# Minibinder variants against a molybdopterin synthase sulfur carrier

An exposed phenylalanine on a β-strand marked the binding site on the target, the sulfur carrier subunit of bacterial molybdopterin synthase. Around it lay a largely nonpolar sheet surface, bordered by a glutamate-bearing loop and the C-terminal tail. All interfaces were computer models, and all effects on binding were predicted from them rather than measured.

Target sequence: MPELTVLYFAHLRDQRGLDSERIASTAVTARDLYRELTQRHGLTLPERTVIVAVNESMVNWDAPLADGDTVVFLPPVSGG

Starting binder sequence: HMSRPRRALTAAIRLFKDFRRRIRAFPARAEALLREFQREFDQIIEDFRAAGNEDDNDPPPFFAGFDVSALRRVKQIFVDALRRVIAAQ

The 89-residue binder faced the site with helix 1, helix 3 and the loop preceding helix 3. Each round mutated the best design so far, the incumbent, and was ranked against it. Target residues are labelled as such; all others belong to the binder.

## Round 1: F78M

The helix 3 mutation F78M ranked far lower than the starting design. F78 had rested against target F9 and L74, whereas the methionine variant could not be placed reliably on the target. A rigid aromatic ring probably filled this nonpolar patch better than a flexible chain, although the new contacts were too uncertain to confirm it.

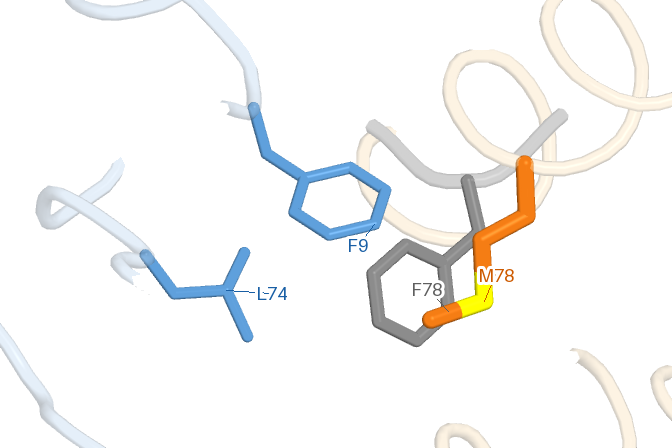
F78M beside target F9 and L74, with the old side chain in gray, the new one in orange and target residues in blue. Each close-up shows one of several predicted models, with close polar atoms joined by dashes; the discussion ignores those that don't recur across predictions.

## Round 2: R14N

With R14N in helix 1, the design ranked lower. Arginine had formed a salt bridge with target E56, the loop glutamate. The shorter, neutral asparagine still touched that residue but could not pair with its charge, which likely explained the decline.

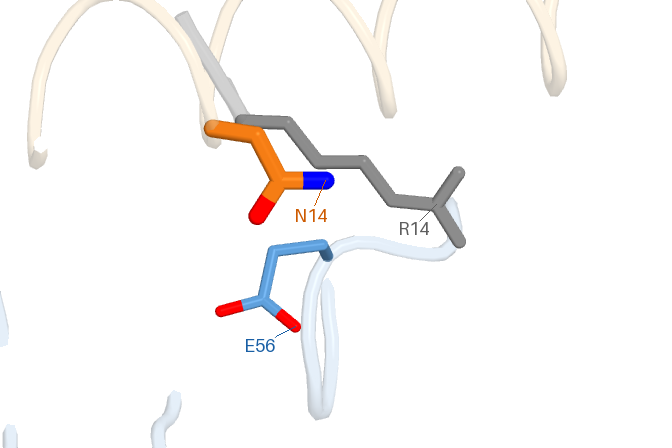
R14N next to target E56.

## Round 3: R73M

R73M, in helix 3, ranked far lower. R73 had lain against target V77 in the tail and hydrogen-bonded to its backbone, while methionine only grazed target S78. Losing both the packing and the polar anchor plausibly loosened the modelled hold on the tail. The starting design remained the incumbent.

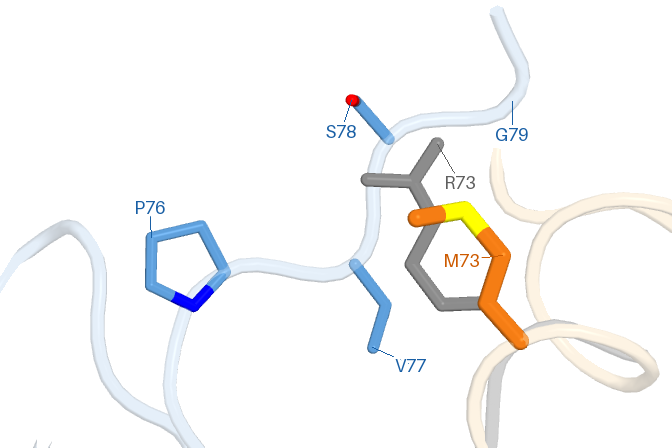
R73M alongside target P76, V77, S78 and G79.

## Round 4: D18R and P60H

Combining D18R in helix 1 with P60H in the loop gave a design that ranked higher, and both mutations were carried forward. P60 had made no lasting contact, but histidine settled against target T49 and I51 and hydrogen-bonded to the backbone of target V50. Position 18 had no stable partner before or after.

Elsewhere, L9 and F62 reached target L74, and R20 formed a hydrogen bond with target S20. R6 lost its bond to the backbone of target M58, while target E56 lost its packing with I13 and its salt bridge with R14. The new loop contacts were the most visible explanation for the gain, but neither mutation was tested alone.

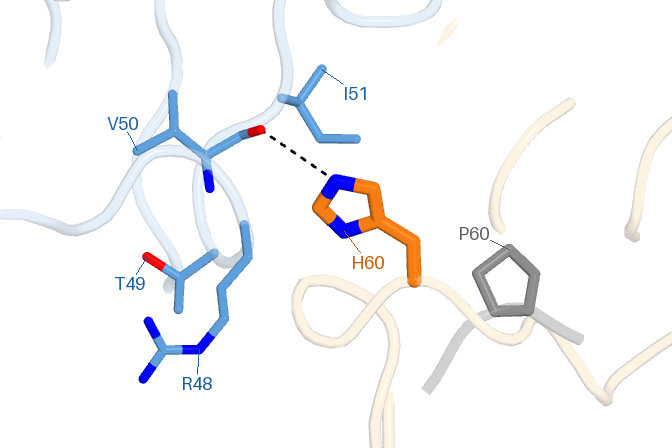
P60H near target R48, T49, V50 and I51, with the old binder superimposed on the new pose.

## Round 5: T10Q

The helix 1 mutation T10Q ranked higher and joined the incumbent. Threonine had only brushed target E56 and M58. Glutamine hydrogen-bonded to the backbone of both and lay against target M58, suggesting that its longer side chain brought an amide within reach of this loop. In addition, P61 met target T49, and R20 exchanged its bond to target S20 for contact with target L7.

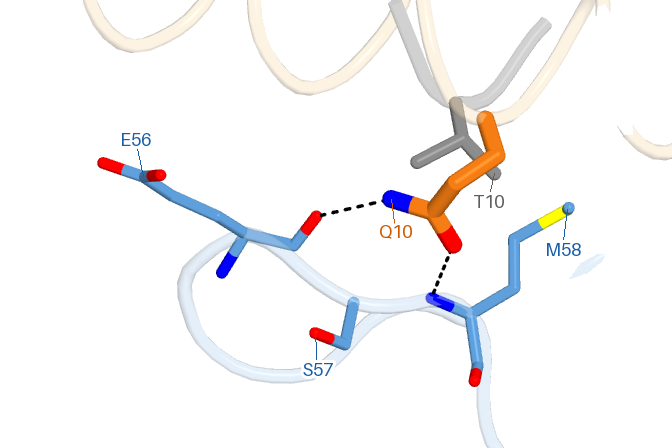
T10Q beside target E56, S57 and M58.

## Round 6: R84A

After R84A in helix 3, the design ranked far lower. R84 had formed a salt bridge with target D19 and leaned on target R13, despite their shared positive charge. Alanine kept only a marginal contact with target D19. The ion pair and packing apparently outweighed any repulsion between the arginines.

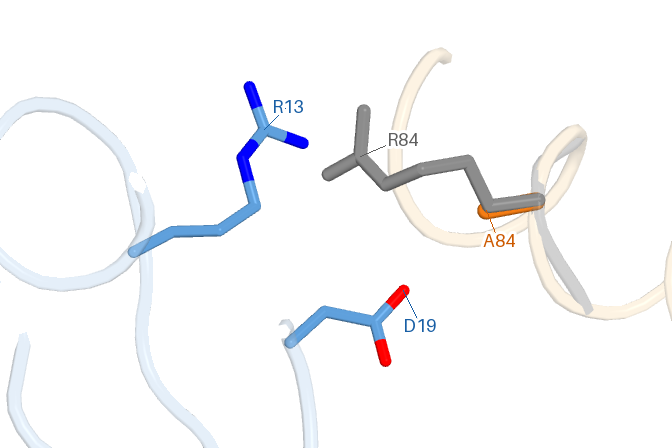
R84A with target R13 and D19.

## Round 7: A8G and A64D

A8G in helix 1 and A64D in the loop together ranked about level with the incumbent and were not retained. Neither alanine had engaged the target consistently. Glycine did not either, and aspartate merely skimmed target S78, consistent with both positions lying outside the main interface.

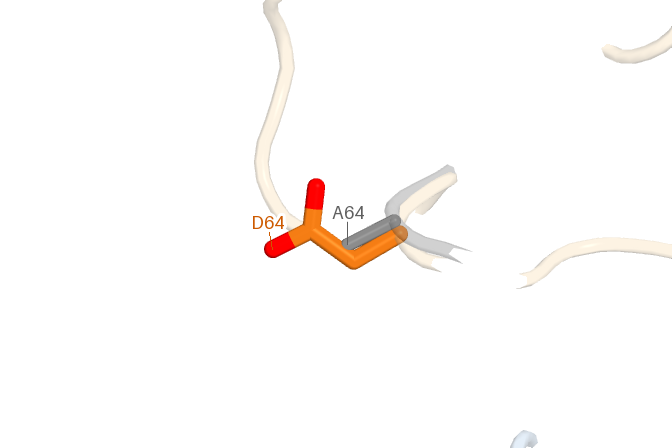
A64D, with no target residue close enough to be drawn.

## Round 8: F63L

The loop mutation F63L ranked lower. F63 had covered target I51 on a strand, but leucine found no stable contact, and P61 also slipped away from target T49. Hydrophobicity alone seemed insufficient here: the larger ring may have been needed to span the gap and steady the loop.

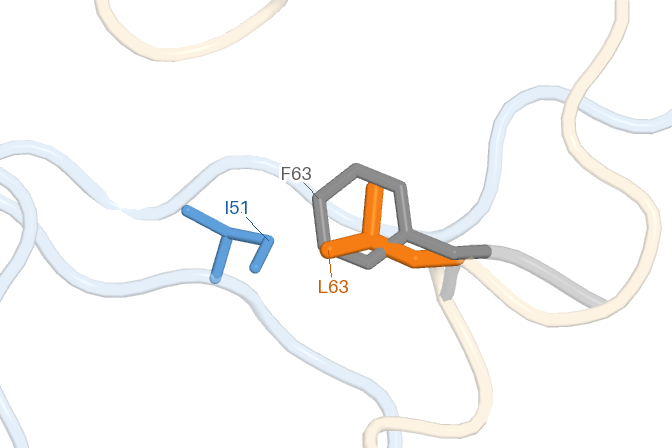
F63L near target I51.

## Round 9: I13V and R73Q

Pairing I13V in helix 1 with R73Q in helix 3 produced a variant that ranked far lower. I13 had nestled among target A53, E56 and M58, whereas the smaller valine scarcely reached target A53. Q73 preserved the contact with target V77 and added a hydrogen bond to the backbone of target S78, while P61 lost target T49. A gap at position 13 and the loss of arginine's length or charge were both plausible causes, and their effects could not be separated.

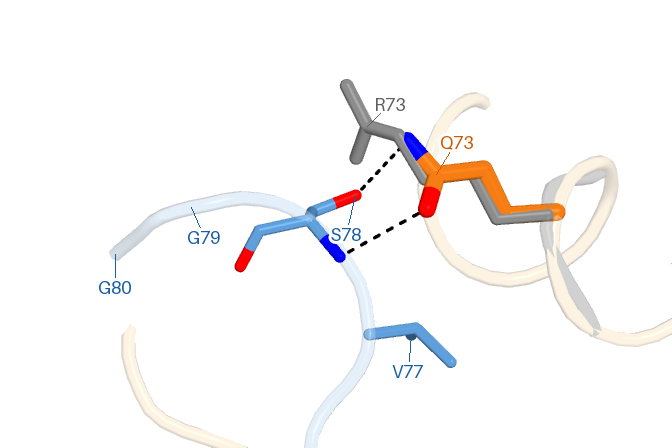
R73Q alongside target V77, S78, G79 and G80.

## Round 10: Q10D and I77M

The variant carrying Q10D in helix 1 and I77M in helix 3 ranked lower. Aspartate stayed against target M58 but lacked glutamine's hydrogen bonds to the backbone of target E56 and M58. M77 touched target F9 and A10 just as isoleucine had, and I13 gained target L74. The contacts pointed toward position 10, since aspartate is shorter and its charged side chain cannot donate hydrogen bonds, but a cost from I77M was not excluded.

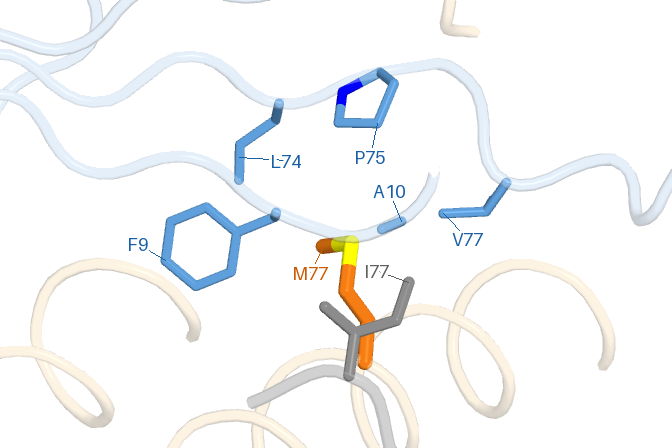
I77M among target F9, A10, L74, P75 and V77.

## Round 11: Q10R and V74I

Q10R in helix 1, together with V74I in helix 3, ranked lower. Arginine maintained contact with target M58 but made neither of glutamine's backbone bonds. Position 74 met target V77 with either side chain. Because arginine is a capable donor, the result suggested that length and geometry also mattered at position 10, although V74I may have contributed.

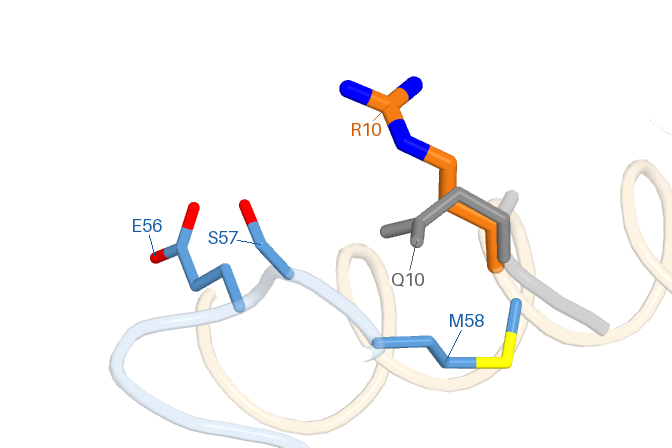
Q10R beside target E56, S57 and M58.

## Round 12: K17L and A81Y

With K17L in helix 1 and A81Y in helix 3, the design ranked higher and became the incumbent. Lysine had touched target E56 and T70; leucine kept the former and traded the latter for target V72, a nonpolar strand residue. Alanine had reached only target F9, while tyrosine extended to target L7 and D19 as well.

Contacts also formed between Q10 and target S57, F16 and target L7, and R18 and target E56, though H60 lost its bond to the backbone of target V50. Fuller coverage of the nonpolar sheet was a reasonable explanation, with the credit belonging to the pair.

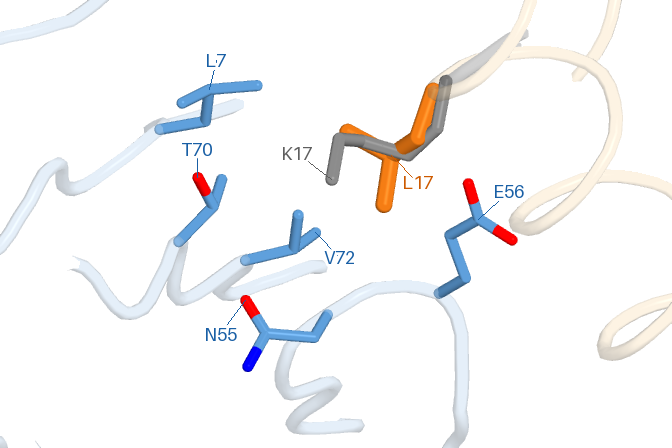
K17L among target L7, N55, E56, T70 and V72.

## Round 13: H60S and F62W

The loop mutations H60S and F62W left the rank essentially unchanged and were not kept. Tryptophan retained phenylalanine's contacts with target I51, L74, P75 and P76, added target V50 and V77, and hydrogen-bonded to the backbone of target L74 and P75. Serine, however, gave up histidine's contacts with target T49 and I51, and P61 parted from target R48 and T49. Gains in one part of the loop may have offset losses in another.

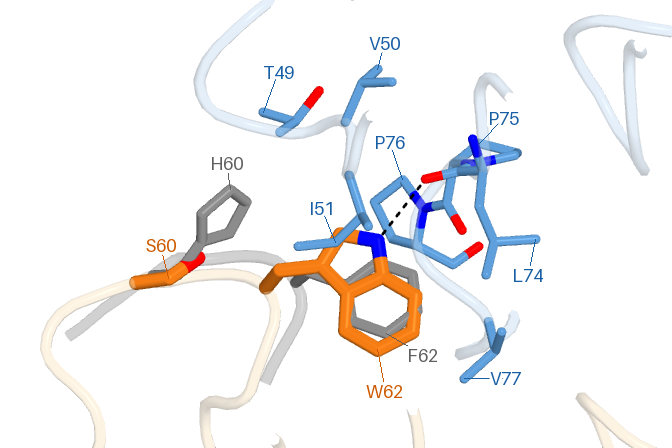
F62W and H60S with target T49, V50, I51 and L74 through V77.

## Round 14: R18K

R18K, in helix 1, ranked about the same as the incumbent, which stayed in place. By this stage R18 lay against target E56 and formed a salt bridge with it, whereas lysine made only glancing contact. P61 also lost target R48. This ion pair appeared dispensable, perhaps because other arginines on helix 1 lay near the same glutamate.

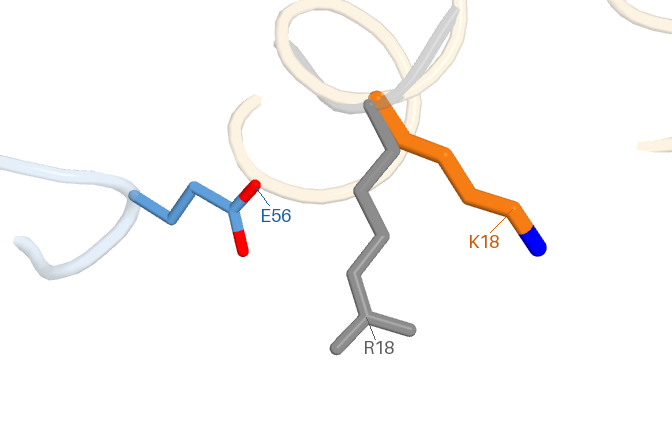
R18K next to target E56.

## Round 15: F19Y and Y81A

F19Y in helix 1 and the reversion Y81A in helix 3 ranked roughly on a par with the incumbent and were not adopted. Position 19 had no consistent target contact in either form. A81 kept target F9 but lost target L7 and D19; F16 also lost target L7, while H60 regained its bond to the backbone of target V50. The tolerance of alanine hinted that K17L had mattered more in round 12, although compensation by F19Y remained possible.

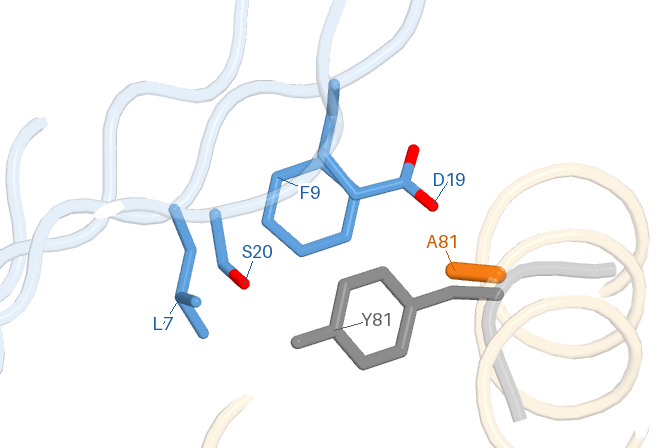
Y81A near target L7, F9, D19 and S20.

## Round 16: A8G and A64D

Applied to the newer incumbent, A8G and A64D again made no appreciable difference to the rank, and neither was carried forward. Position 8 in helix 1 stayed out of the interface, and loop position 64 only brushed target S78 with either side chain. P61 lost its contact with target R48 at no evident cost.

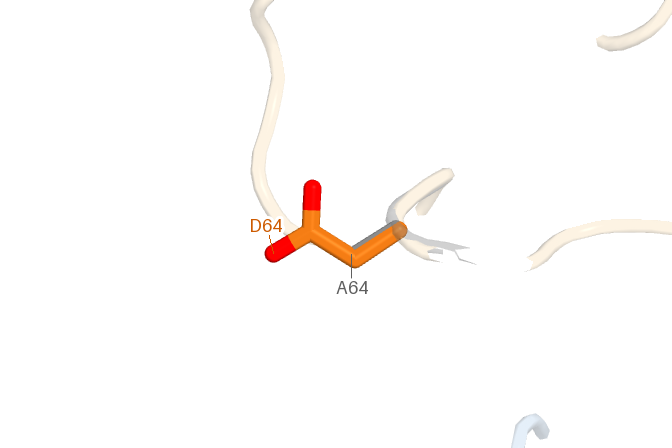
A64D, with no target residue within drawing distance.

## Round 17: Q10N and F63A

The combination of Q10N in helix 1 and F63A in the loop ranked lower. The shorter amide preserved the bond to the backbone of target M58 but lost the bond to target E56 and the contact with target S57. A63 no longer reached target I51, H60 came away from target T49 and I51, and L9 lost target L74. Either shortened side chain could have contributed, and the retreat of the loop echoed round 8.

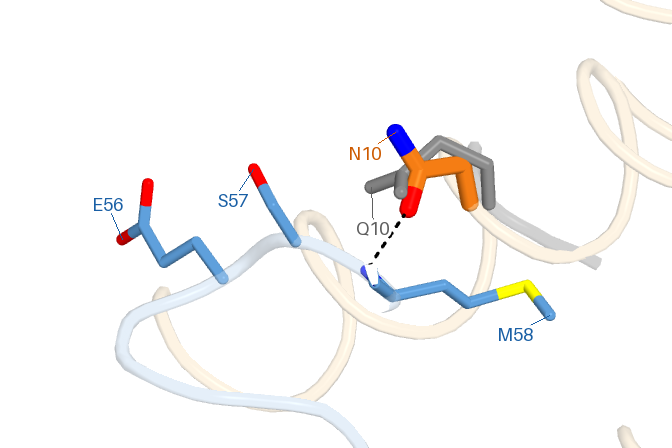
Q10N beside target E56, S57 and M58.

## The highest-ranked design

The design from round 12 was the best overall, carrying T10Q, K17L, D18R, P60H and A81Y. It ranked far higher than the start, and its interface was predicted with confidence.

Final binder sequence: HMSRPRRALQAAIRLFLRFRRRIRAFPARAEALLREFQREFDQIIEDFRAAGNEDDNDPHPFFAGFDVSALRRVKQIFVDYLRRVIAAQ

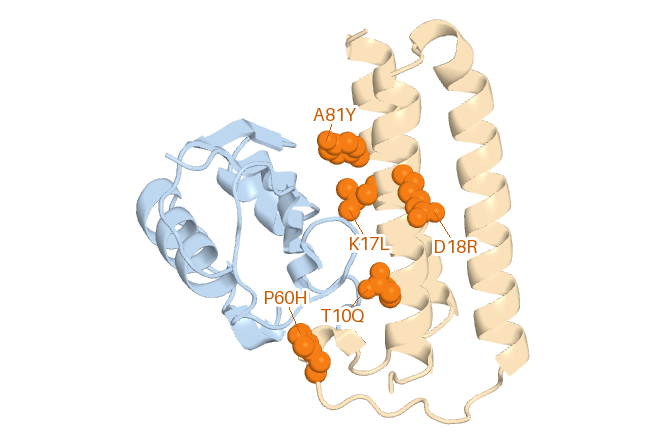
The final complex, with the target in pale blue, the binder in pale orange and side chains that differ from the start as orange spheres.

## What the target wants from a binder

The predictions favored nonpolar coverage of the target's sheet, with aromatic rings at binder position 78 against target F9 and at position 63 against target I51. In the best design, I13 lay against target A53 and M58, L17 against target V72, and H60 against target T49 and I51, though the evidence for these came only from paired mutations.

Around that patch, the models preferred polar side chains of suitable reach: glutamine at position 10 for the backbone of target E56 and M58, arginine at 73 for the tail at target V77, and arginine at 84 for target D19. Arginine also outranked asparagine at position 14, beside target E56.

The changes to avoid, according to the predictions, were removing the rings of F78 or F63 and replacing R14, R73 or R84 with shorter, neutral residues. Every variant that replaced Q10 also ranked lower, though each carried a second mutation. Positions 8, 18, 19, 64 and 81 tolerated the alternatives tried, and tryptophan at 62 brought no net predicted benefit when H60 was lost with it.